User: What is the target, and where does the binder sit?

Expert: It is an AcrR family transcriptional regulator from Novispirillum itersonii, possibly just one domain. The site is mostly helical, with hydrophobic side chains bordered by charged ones. All structures and outcomes here are computed predictions, untested by experiment.

User: The target sequence is: MTLFLEQGFERTSLSDILRHSKGSRSTLYEAFGNKEGLLRAMVREACHRVWDTVDPGADGEDCPGVSATREDLTAFGLHFLRTVMSPGSIAVYRIMAAEGTRFPDIARQFYDEGPKLLTDRLTAVFRRGQAEGLLMDGDARLMAQIFIGTLFSDFHVRRTLGLAPVIEEQEMAYRVGVAVDVFLTGAGRRRGG

The starting 63-residue minibinder is: PSFFERVAERYGLSDEERELVEIFVEALKRPYGTDDEEAVRKMIEASAEYVKERYPNPENFFD

Folding the sequences together gives this model.
Amino acid sequence: MTLFLEQGFERTSLSDILRHSKGSRSTLYEAFGNKEGLLRAMVREACHRVWDTVDPGADGEDCPGVSATREDLTAFGLHFLRTVMSPGSIAVYRIMAAEGTRFPDIARQFYDEGPKLLTDRLTAVFRRGQAEGLLMDGDARLMAQIFIGTLFSDFHVRRTLGLAPVIEEQEMAYRVGVAVDVFLTGAGRRRGG
Amino acid sequence: PSFFERVAERYGLSDEERELVEIFVEALKRPYGTDDEEAVRKMIEASAEYVKERYPNPENFFD
């Protein structure tokens, strides 16, 4: 703690702290000051590591070529499930369940930098789908949240709690196919009679 | 096997715990950019011990 704070963030200072530290808890807290600092750094790194496959873009123009067709929604759904079911994502969700209510700003950072970005991308796809006549009119963000909820089902929460096995790629593909079918049957073009 | 893998085996880390340890190690490294092997090894051991103590695999709670 004291050495790190007095020397700042220089590379040599961190190396000195690590060389002289005793025990794991002392080492981590000396590097980050306290538990809140450690959690904040971990969440930022997790967002980079786990969610970086979603390019957030500088101005929200990161939905090139994605449409509300079955093919594109299936590809999006697979990417989403691979991301949220990854071991890193599950581990971070577990930490947020354990610590998030005590550190609401950190929980907000996690949400804003991960799940919210994916939801925002899908919302844009659905707004285009509505404008193109592929999807029924309505609240595009709510439709995106409902579709995402279908992809989660109860499986993600059971994985987070340790009540379900690691999901295999073929099972993810099956679940996405069902979710897309249900969604497009209910929200696709209307009034054919 | 890498030093990380030897630590992961020693602590019995699950896939989720391994990813969490990697996240903590990179969080320690990113602000400072160190390539010091001994420092990185201490980061790995400290992170593995902390994860097993503070955020153990939930399966231990539901067996």
């Amino acid at each position: 703690m004291t050495l790190f704070l007095e020397q700042g963030f220089e590379r040599t200072s961190l190396s000195d702290i690590l060389r002289h530290s005793k025990g794991s808890r002392s080492t981590l807290y000396e590097a980050f000051g306290n538990k809140e600092g450690l959690l904040r750094a971990m969440v930022r790194e997790a967002c980079h590591r786990v969610w970086d496959t979603v390019d957030p873009g500088a101005d929200g123009e990161d939905c090139p070529g994605v449409s509300a067709t079955r093919e594109d929604l299936t590809a999006f759904g697979l990417h989403f499930l691979r991301t949220v079911m990854s071991p890193g994502s599950i581990a971070v969700y577990r930490i947020m369940a354990a610590e998030g209510t005590r550190f609401p700003d950190i929980a907000r950072q996690f949400y804003d930098e991960g799940p919210k970005l994916l939801t925002d991308r899908l919302t844009a796809v659905f707004r285009r789908g509505q404008a193109e006549g592929l999807l029924m009119d309505g609240d595009a963000r709510l439709m995106a949240q409902i579709f995402i909820g279908t992809l989660f089902s109860d499986f993600h929460v059971r994985r987070t709690l340790g009540l379900a096995p690691v999901i295999e790629e073929q099972e993810m593909a099956y679940r996405v196919g069902v979710a897309v079918d249900v969604f497009l049957t209910g929200a696709g073009r209307r009034r054919g009679g | 096997p890498s030093f990380f893998e030897r630590v992961a085996e020693r602590y019995g880390l699950s896939d989720e715990e391994r990813e969490l340890v990697e996240i903590f190690v990179e969080a320690l490294k990113r602000p400072y950019g160190t390539d010091d092997e001994e420092a990185v090894r201490k980061m790995i051991e400290a992170s593995a011990e902390y994860v097993k103590e503070r955020y153990p695999n939930p399966e231990n709670f539901f067996d």

Step 1 changes binder arginine 30 to lysine and tyrosine 55 to glutamate. What happens?

Expert: Arg30 forms a salt bridge with target Glu45, while Tyr55 rests on target Ile95 and hydrogen-bonds to Glu99. The pair is predicted to destabilize the complex, and no reliable pose emerges. Glu55 might repel Glu99, but neither swap is isolated.

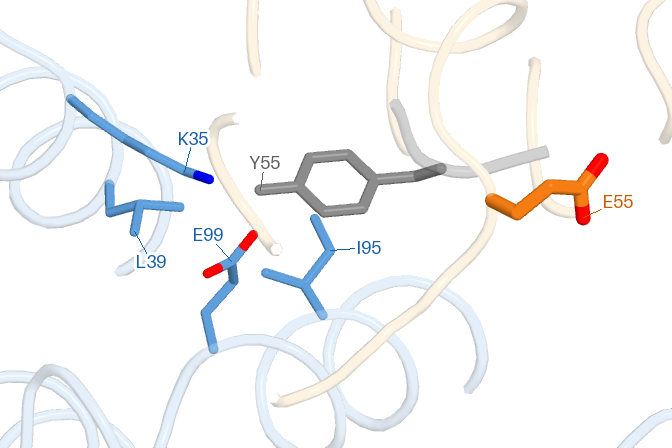
Tyrosine 55 to glutamate, overlaid on the earlier pose near target Ile95 and Glu99, with the old side chain gray, the new orange and target residues blue. Here and below, any dashes link polar atoms that lie close in one sampled model; only those that persist from model to model count as bonds in the text.

User: Step 2 changes tyrosine 32 to phenylalanine.

Expert: Tyr32 lies against target Phe9 and Leu14. Removing its hydroxyl is computed to be unfavorable. The binder's placement becomes uncertain, and the contacts don't explain why.

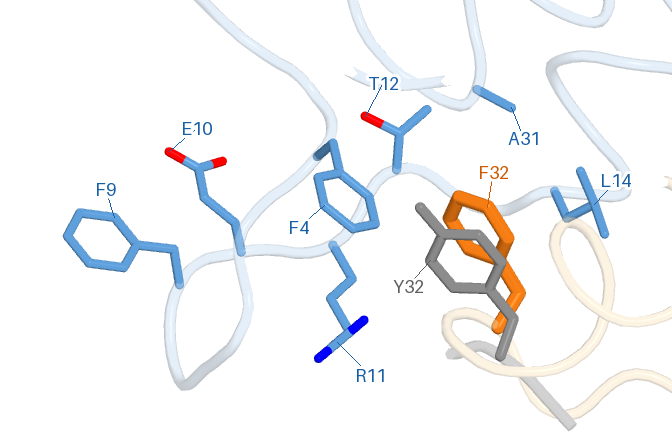
Tyrosine 32 to phenylalanine, near target Phe9 and Leu14.

User: Step 3 changes glutamate 26 to arginine and tyrosine 50 to phenylalanine.

Expert: Glu26 sits beside the like-charged target Glu45, and Tyr50 touches target Leu28 and Leu38. Together the swaps are predicted to boost binding greatly, making this the running best. Arg26 bridges to Glu45, while Phe50 adds target Ser24, Arg25 and Tyr29. Relieved repulsion and broader packing could both contribute.

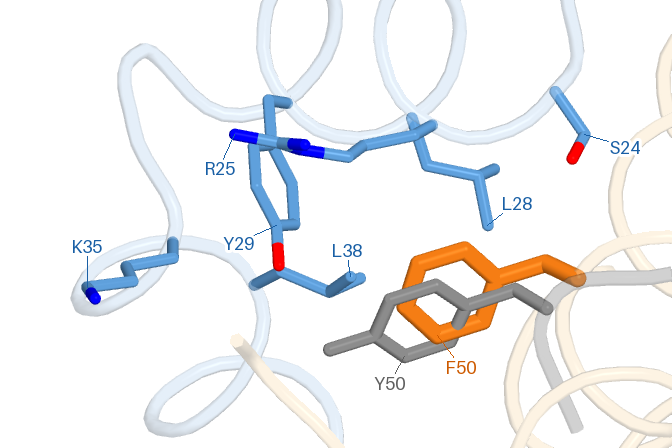
Tyrosine 50 to phenylalanine, among target Ser24, Arg25, Leu28, Tyr29 and Leu38.

User: Step 4 changes arginine 26 to aspartate, phenylalanine 62 to tyrosine and aspartate 63 to glutamate.

Expert: Arg26 pairs with target Glu45, Phe62 contacts target Leu38, Leu39 and Met42, and Asp63 pairs with target Arg102. This set is expected to hurt badly, leaving no dependable pose. An acid facing Glu45 or a hydroxyl in hydrophobic surroundings may be responsible.

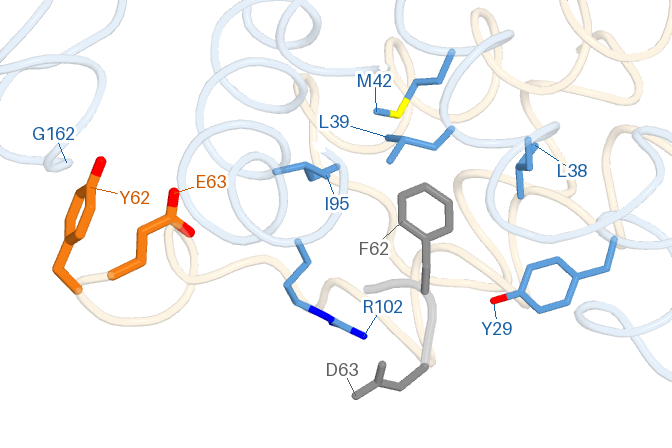
Phenylalanine 62 to tyrosine and aspartate 63 to glutamate, overlaid on the earlier pose near target Leu38, Met42 and Arg102.

User: Step 5 changes glutamate 16 to alanine and arginine 26 to lysine.

Expert: Glu16 touches target Pro87 and bridges to Arg94, and Arg26 bridges to target Glu45. The swaps are predicted to diminish binding sharply, with the pose unresolved. Alanine cannot pair with Arg94, though lysine's shorter reach could also matter.

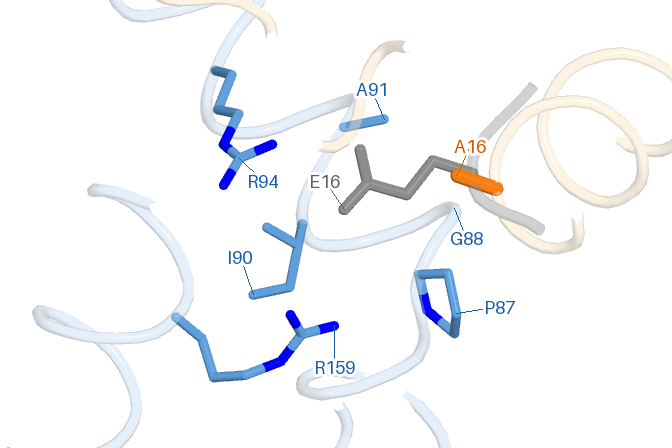
Glutamate 16 to alanine, near target Pro87 and Arg94.

User: Step 6 changes arginine 26 to glutamine, tyrosine 32 to valine and phenylalanine 61 to leucine.

Expert: Arg26 meets target Glu45, Tyr32 meets target Leu14 and the Ala31 backbone, and Phe61 meets target Ile95. The result is computed to be highly unfavorable, without a trustworthy pose. Losing a charge and aromatic surface together may cost too much.

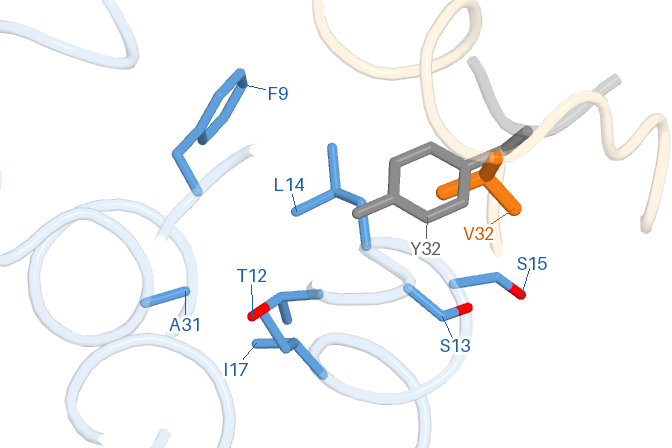
Tyrosine 32 to valine, near target Leu14 and Ala31.

User: Step 7 changes arginine 54 to asparagine.

Expert: Arg54 lies near another positive charge, target Arg25. The swap is predicted to destabilize the complex severely. Asn54 hydrogen-bonds to Arg25, but binder Tyr32, Phe61 and Phe62 each lose an interaction, which may outweigh that local gain.

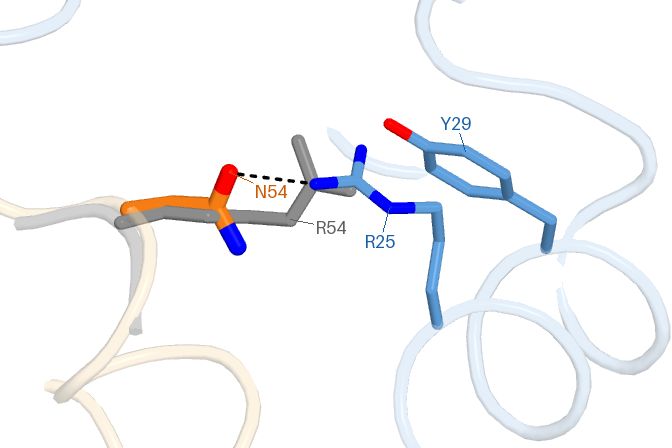
Arginine 54 to asparagine, near target Arg25 and Tyr29.

User: Step 8 changes proline 31 to lysine.

Expert: Pro31 only grazes target Phe9. Replacing it is expected to help, and Lys31 joins the running best. It lies against target Phe32, although binder Ile23 loses some contacts. The added packing, or removing proline from a helix, may explain the gain.

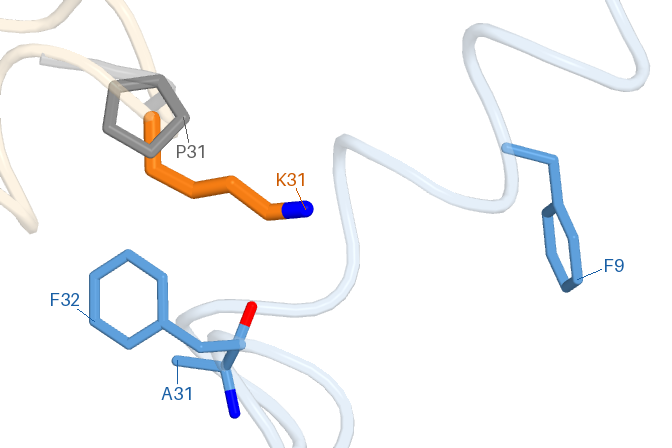
Proline 31 to lysine, near target Phe9 and Phe32.

User: Step 9 changes glutamate 16 to glutamine, isoleucine 23 to asparagine and alanine 27 to methionine.

Expert: Glu16 pairs with target Arg94 and Arg159, Ile23 touches target Met42, and Ala27 touches target Phe32. The combination is predicted to diminish binding greatly, and no credible pose results. Asparagine may suit Met42 poorly, or methionine may crowd Phe32.

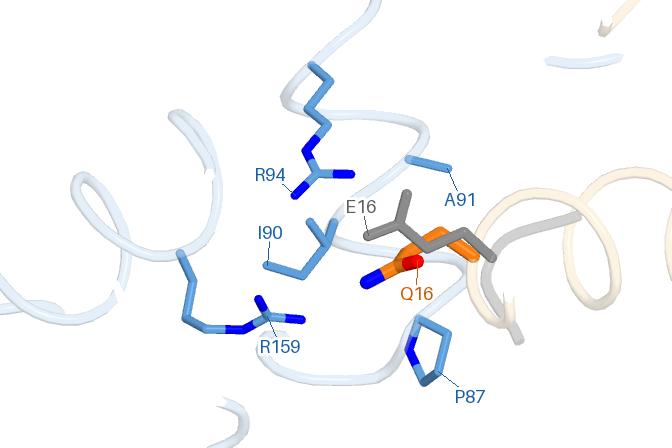
Glutamate 16 to glutamine, near target Arg94 and Arg159.

User: Step 10 changes tyrosine 32 to phenylalanine, alanine 46 to isoleucine and arginine 54 to asparagine.

Expert: On the target, Tyr32 contacts Leu14 and Ala31, Ala46 contacts Ser24 and Thr27, and Arg54 neighbors Arg25. The trio is predicted to stabilize the complex and becomes the running best. Binder Phe32 adds target Ile17, Ile46 reaches target Leu28, and Asn54 hydrogen-bonds to Arg25. Since the swaps at 32 and 54 fare worse alone, their effects seem to depend on context, perhaps on Ile46 or Lys31.

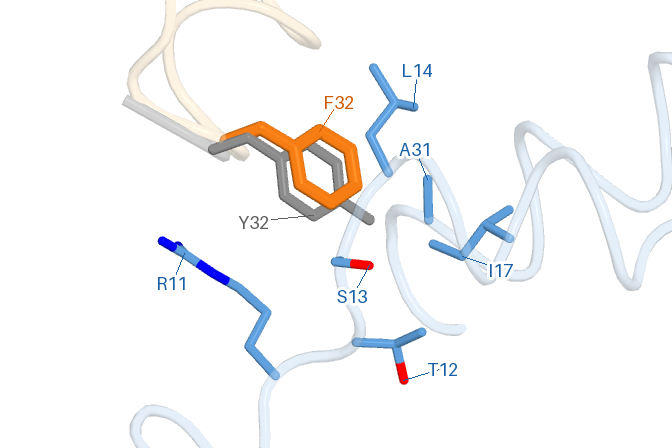
Tyrosine 32 to phenylalanine, among target Leu14, Ile17 and Ala31.

User: Step 11 changes leucine 20 to isoleucine, glutamate 53 to arginine and tyrosine 55 to phenylalanine.

Expert: Leu20 rests on target Ile95, Glu53 brushes target Ser24, and Tyr55 covers target Ala91 and Ile95 while hydrogen-bonding to Arg94. These swaps are expected to hurt. The binder shifts, Arg53 finds no steady partner, both Ile20 and Phe55 lose Ile95, and the Arg94 hydrogen bond disappears. Those losses plausibly explain the decline.

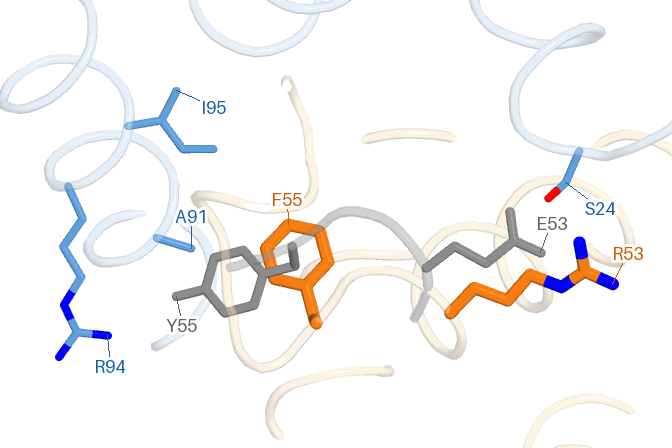
Tyrosine 55 to phenylalanine and glutamate 53 to arginine, near target Ser24, Ala91, Arg94 and Ile95.

User: Step 12 changes arginine 26 to glutamate, phenylalanine 32 to tyrosine and phenylalanine 50 to tyrosine.

Expert: Arg26 bridges to target Glu45, binder Phe32 touches target Leu14, Ile17 and Ala31, and Phe50 lies among target Leu28, Tyr29 and Leu38. Predicted binding is essentially unchanged, so the running best stays. Glu26 loses the bridge and Tyr32 loses Leu14, but Tyr50 keeps its packing and hydrogen-bonds to Tyr29. The effects may cancel, and the bridge appears dispensable here.

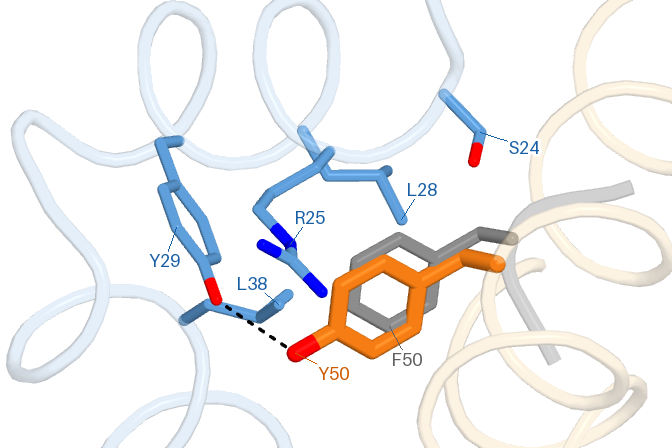
Phenylalanine 50 to tyrosine, near target Leu28, Tyr29 and Leu38.

User: Step 13 changes glutamate 16 to phenylalanine, glutamate 19 to histidine and alanine 27 to serine.

Expert: Glu16 pairs with target Arg94, Glu19 hydrogen-bonds to the target Gly88 backbone, and Ala27 touches target Phe32 and Ala41. The set is computed to be strongly unfavorable. Phe16 and His19 still touch the target but lose those polar bonds, and Ser27 loses Phe32. Packing alone may not compensate.

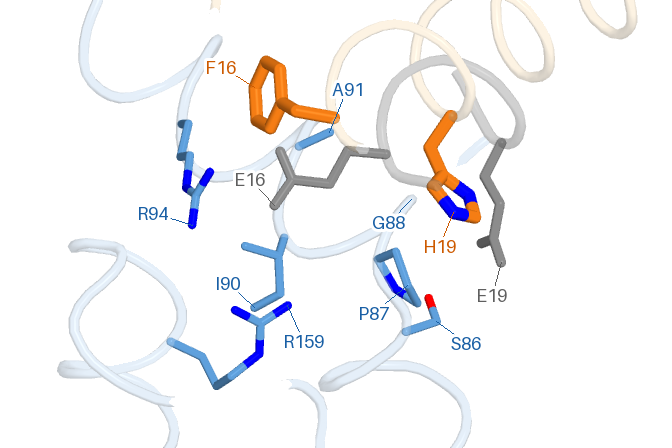
Glutamate 16 to phenylalanine and glutamate 19 to histidine, near target Pro87, Gly88 and Arg94.

User: Step 14 changes lysine 31 to methionine and glutamate 53 to alanine.

Expert: Lys31 leans on target Phe32, and Glu53 skims target Ser24. A large destabilization of the complex is predicted. Met31 adds target Ala41 and Ala53 has no lasting contact. The pose moves, parting binder Ala27 from target Phe32 and Arg30 from target Arg44, which may be the cost.

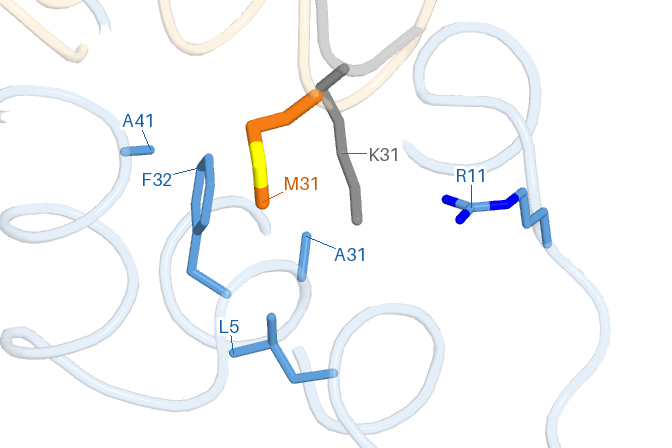
Lysine 31 to methionine, near target Phe32 and Ala41.

User: Step 15 changes isoleucine 23 to threonine, phenylalanine 32 to leucine and isoleucine 46 to valine.

Expert: Ile23 touches target Met42, binder Phe32 reaches target Ile17 and Ala31, and Ile46 reaches target Leu28. Shrinking them is predicted to diminish binding. Thr23 keeps Met42, but Leu32 trades Ile17 and Ala31 for target Leu18, and Val46 trades Leu28 for target His20. The smaller side chains probably fill this surface less well.

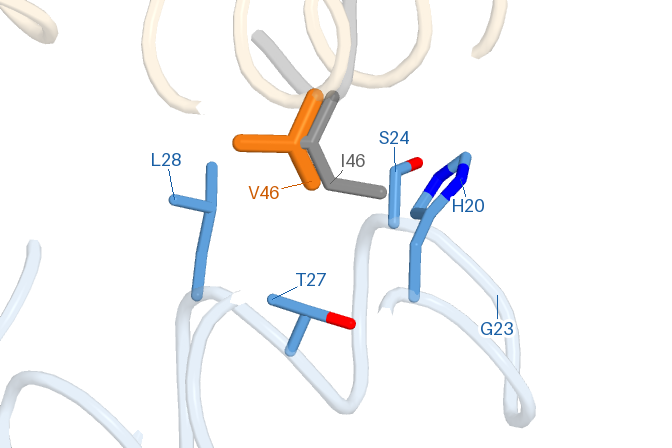
Isoleucine 46 to valine, near target His20, Ser24, Thr27 and Leu28.

User: Step 16 changes glutamate 16 to glutamine, glutamate 19 to aspartate and serine 47 to phenylalanine.

Expert: Glu16 bridges to target Arg94, Glu19 bonds to the target Gly88 backbone, and Ser47 hardly reaches target Leu28. The outcome is computed to be about neutral, so nothing carries forward. In a shifted pose, Gln16 loses the bridge, Asp19 gains target Arg49 and Ser86, and Phe47 meets target Leu28 and Met42. Gains and losses may balance.

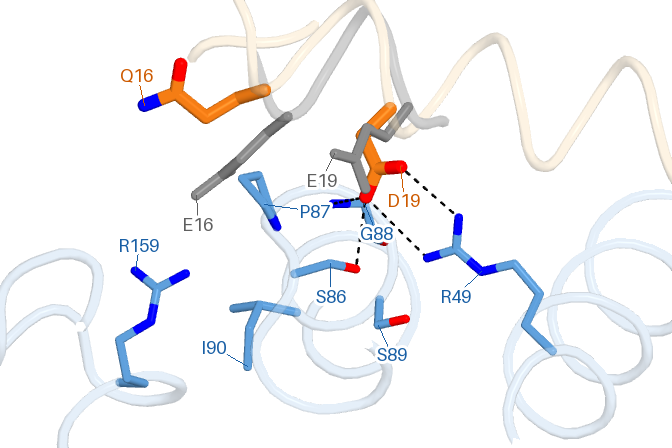
Glutamate 19 to aspartate and glutamate 16 to glutamine, near target Arg49, Ser86, Pro87 and Gly88.

User: Which design is best overall?

Expert: The step 10 design, carrying Arg26, Lys31, Phe32, Ile46, Phe50 and Asn54, is predicted to bind far better than the start, with a confidently modelled interface.

Its sequence is: PSFFERVAERYGLSDEERELVEIFVRALKRKFGTDDEEAVRKMIEISAEFVKENYPNPENFFD

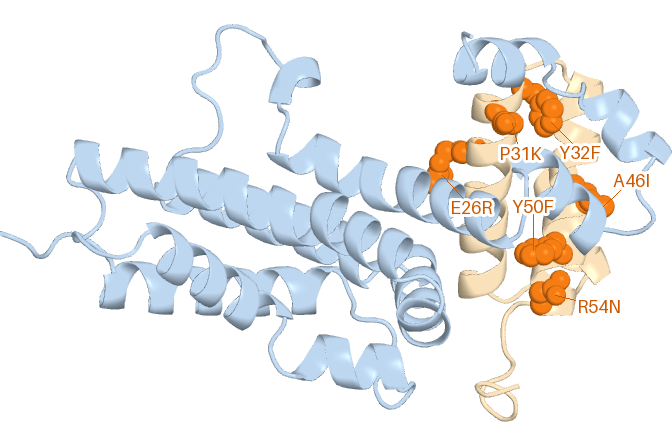
The final complex, with the target pale blue, the binder pale orange and side chains that differ from the start as orange spheres.

User: What does this target want from a binder?

Expert: The predictions favor a hydrophobic center: binder Ile23 and Phe24 on target Met42, Ile46 and an aromatic residue at 50 on target Leu28, and an aromatic residue at 32 near target Ile17 and Ala31. Binder Ala27 and Lys31 suit target Phe32, while Leu20 and Tyr55 cover target Ile95.

Around the edge, they favor an acid at binder 19 by target Gly88, Glu16 facing target Arg94, and Arg26 and Arg30 facing target Glu45, though the bridges from 16 and 26 can be traded away. Asn54 is favored only alongside other swaps.

They argue against proline at 31, shrinking the hydrophobic side chains, replacing Tyr55 and removing both acids at 16 and 19. Most of this evidence comes from combined swaps, so individual preferences remain tentative.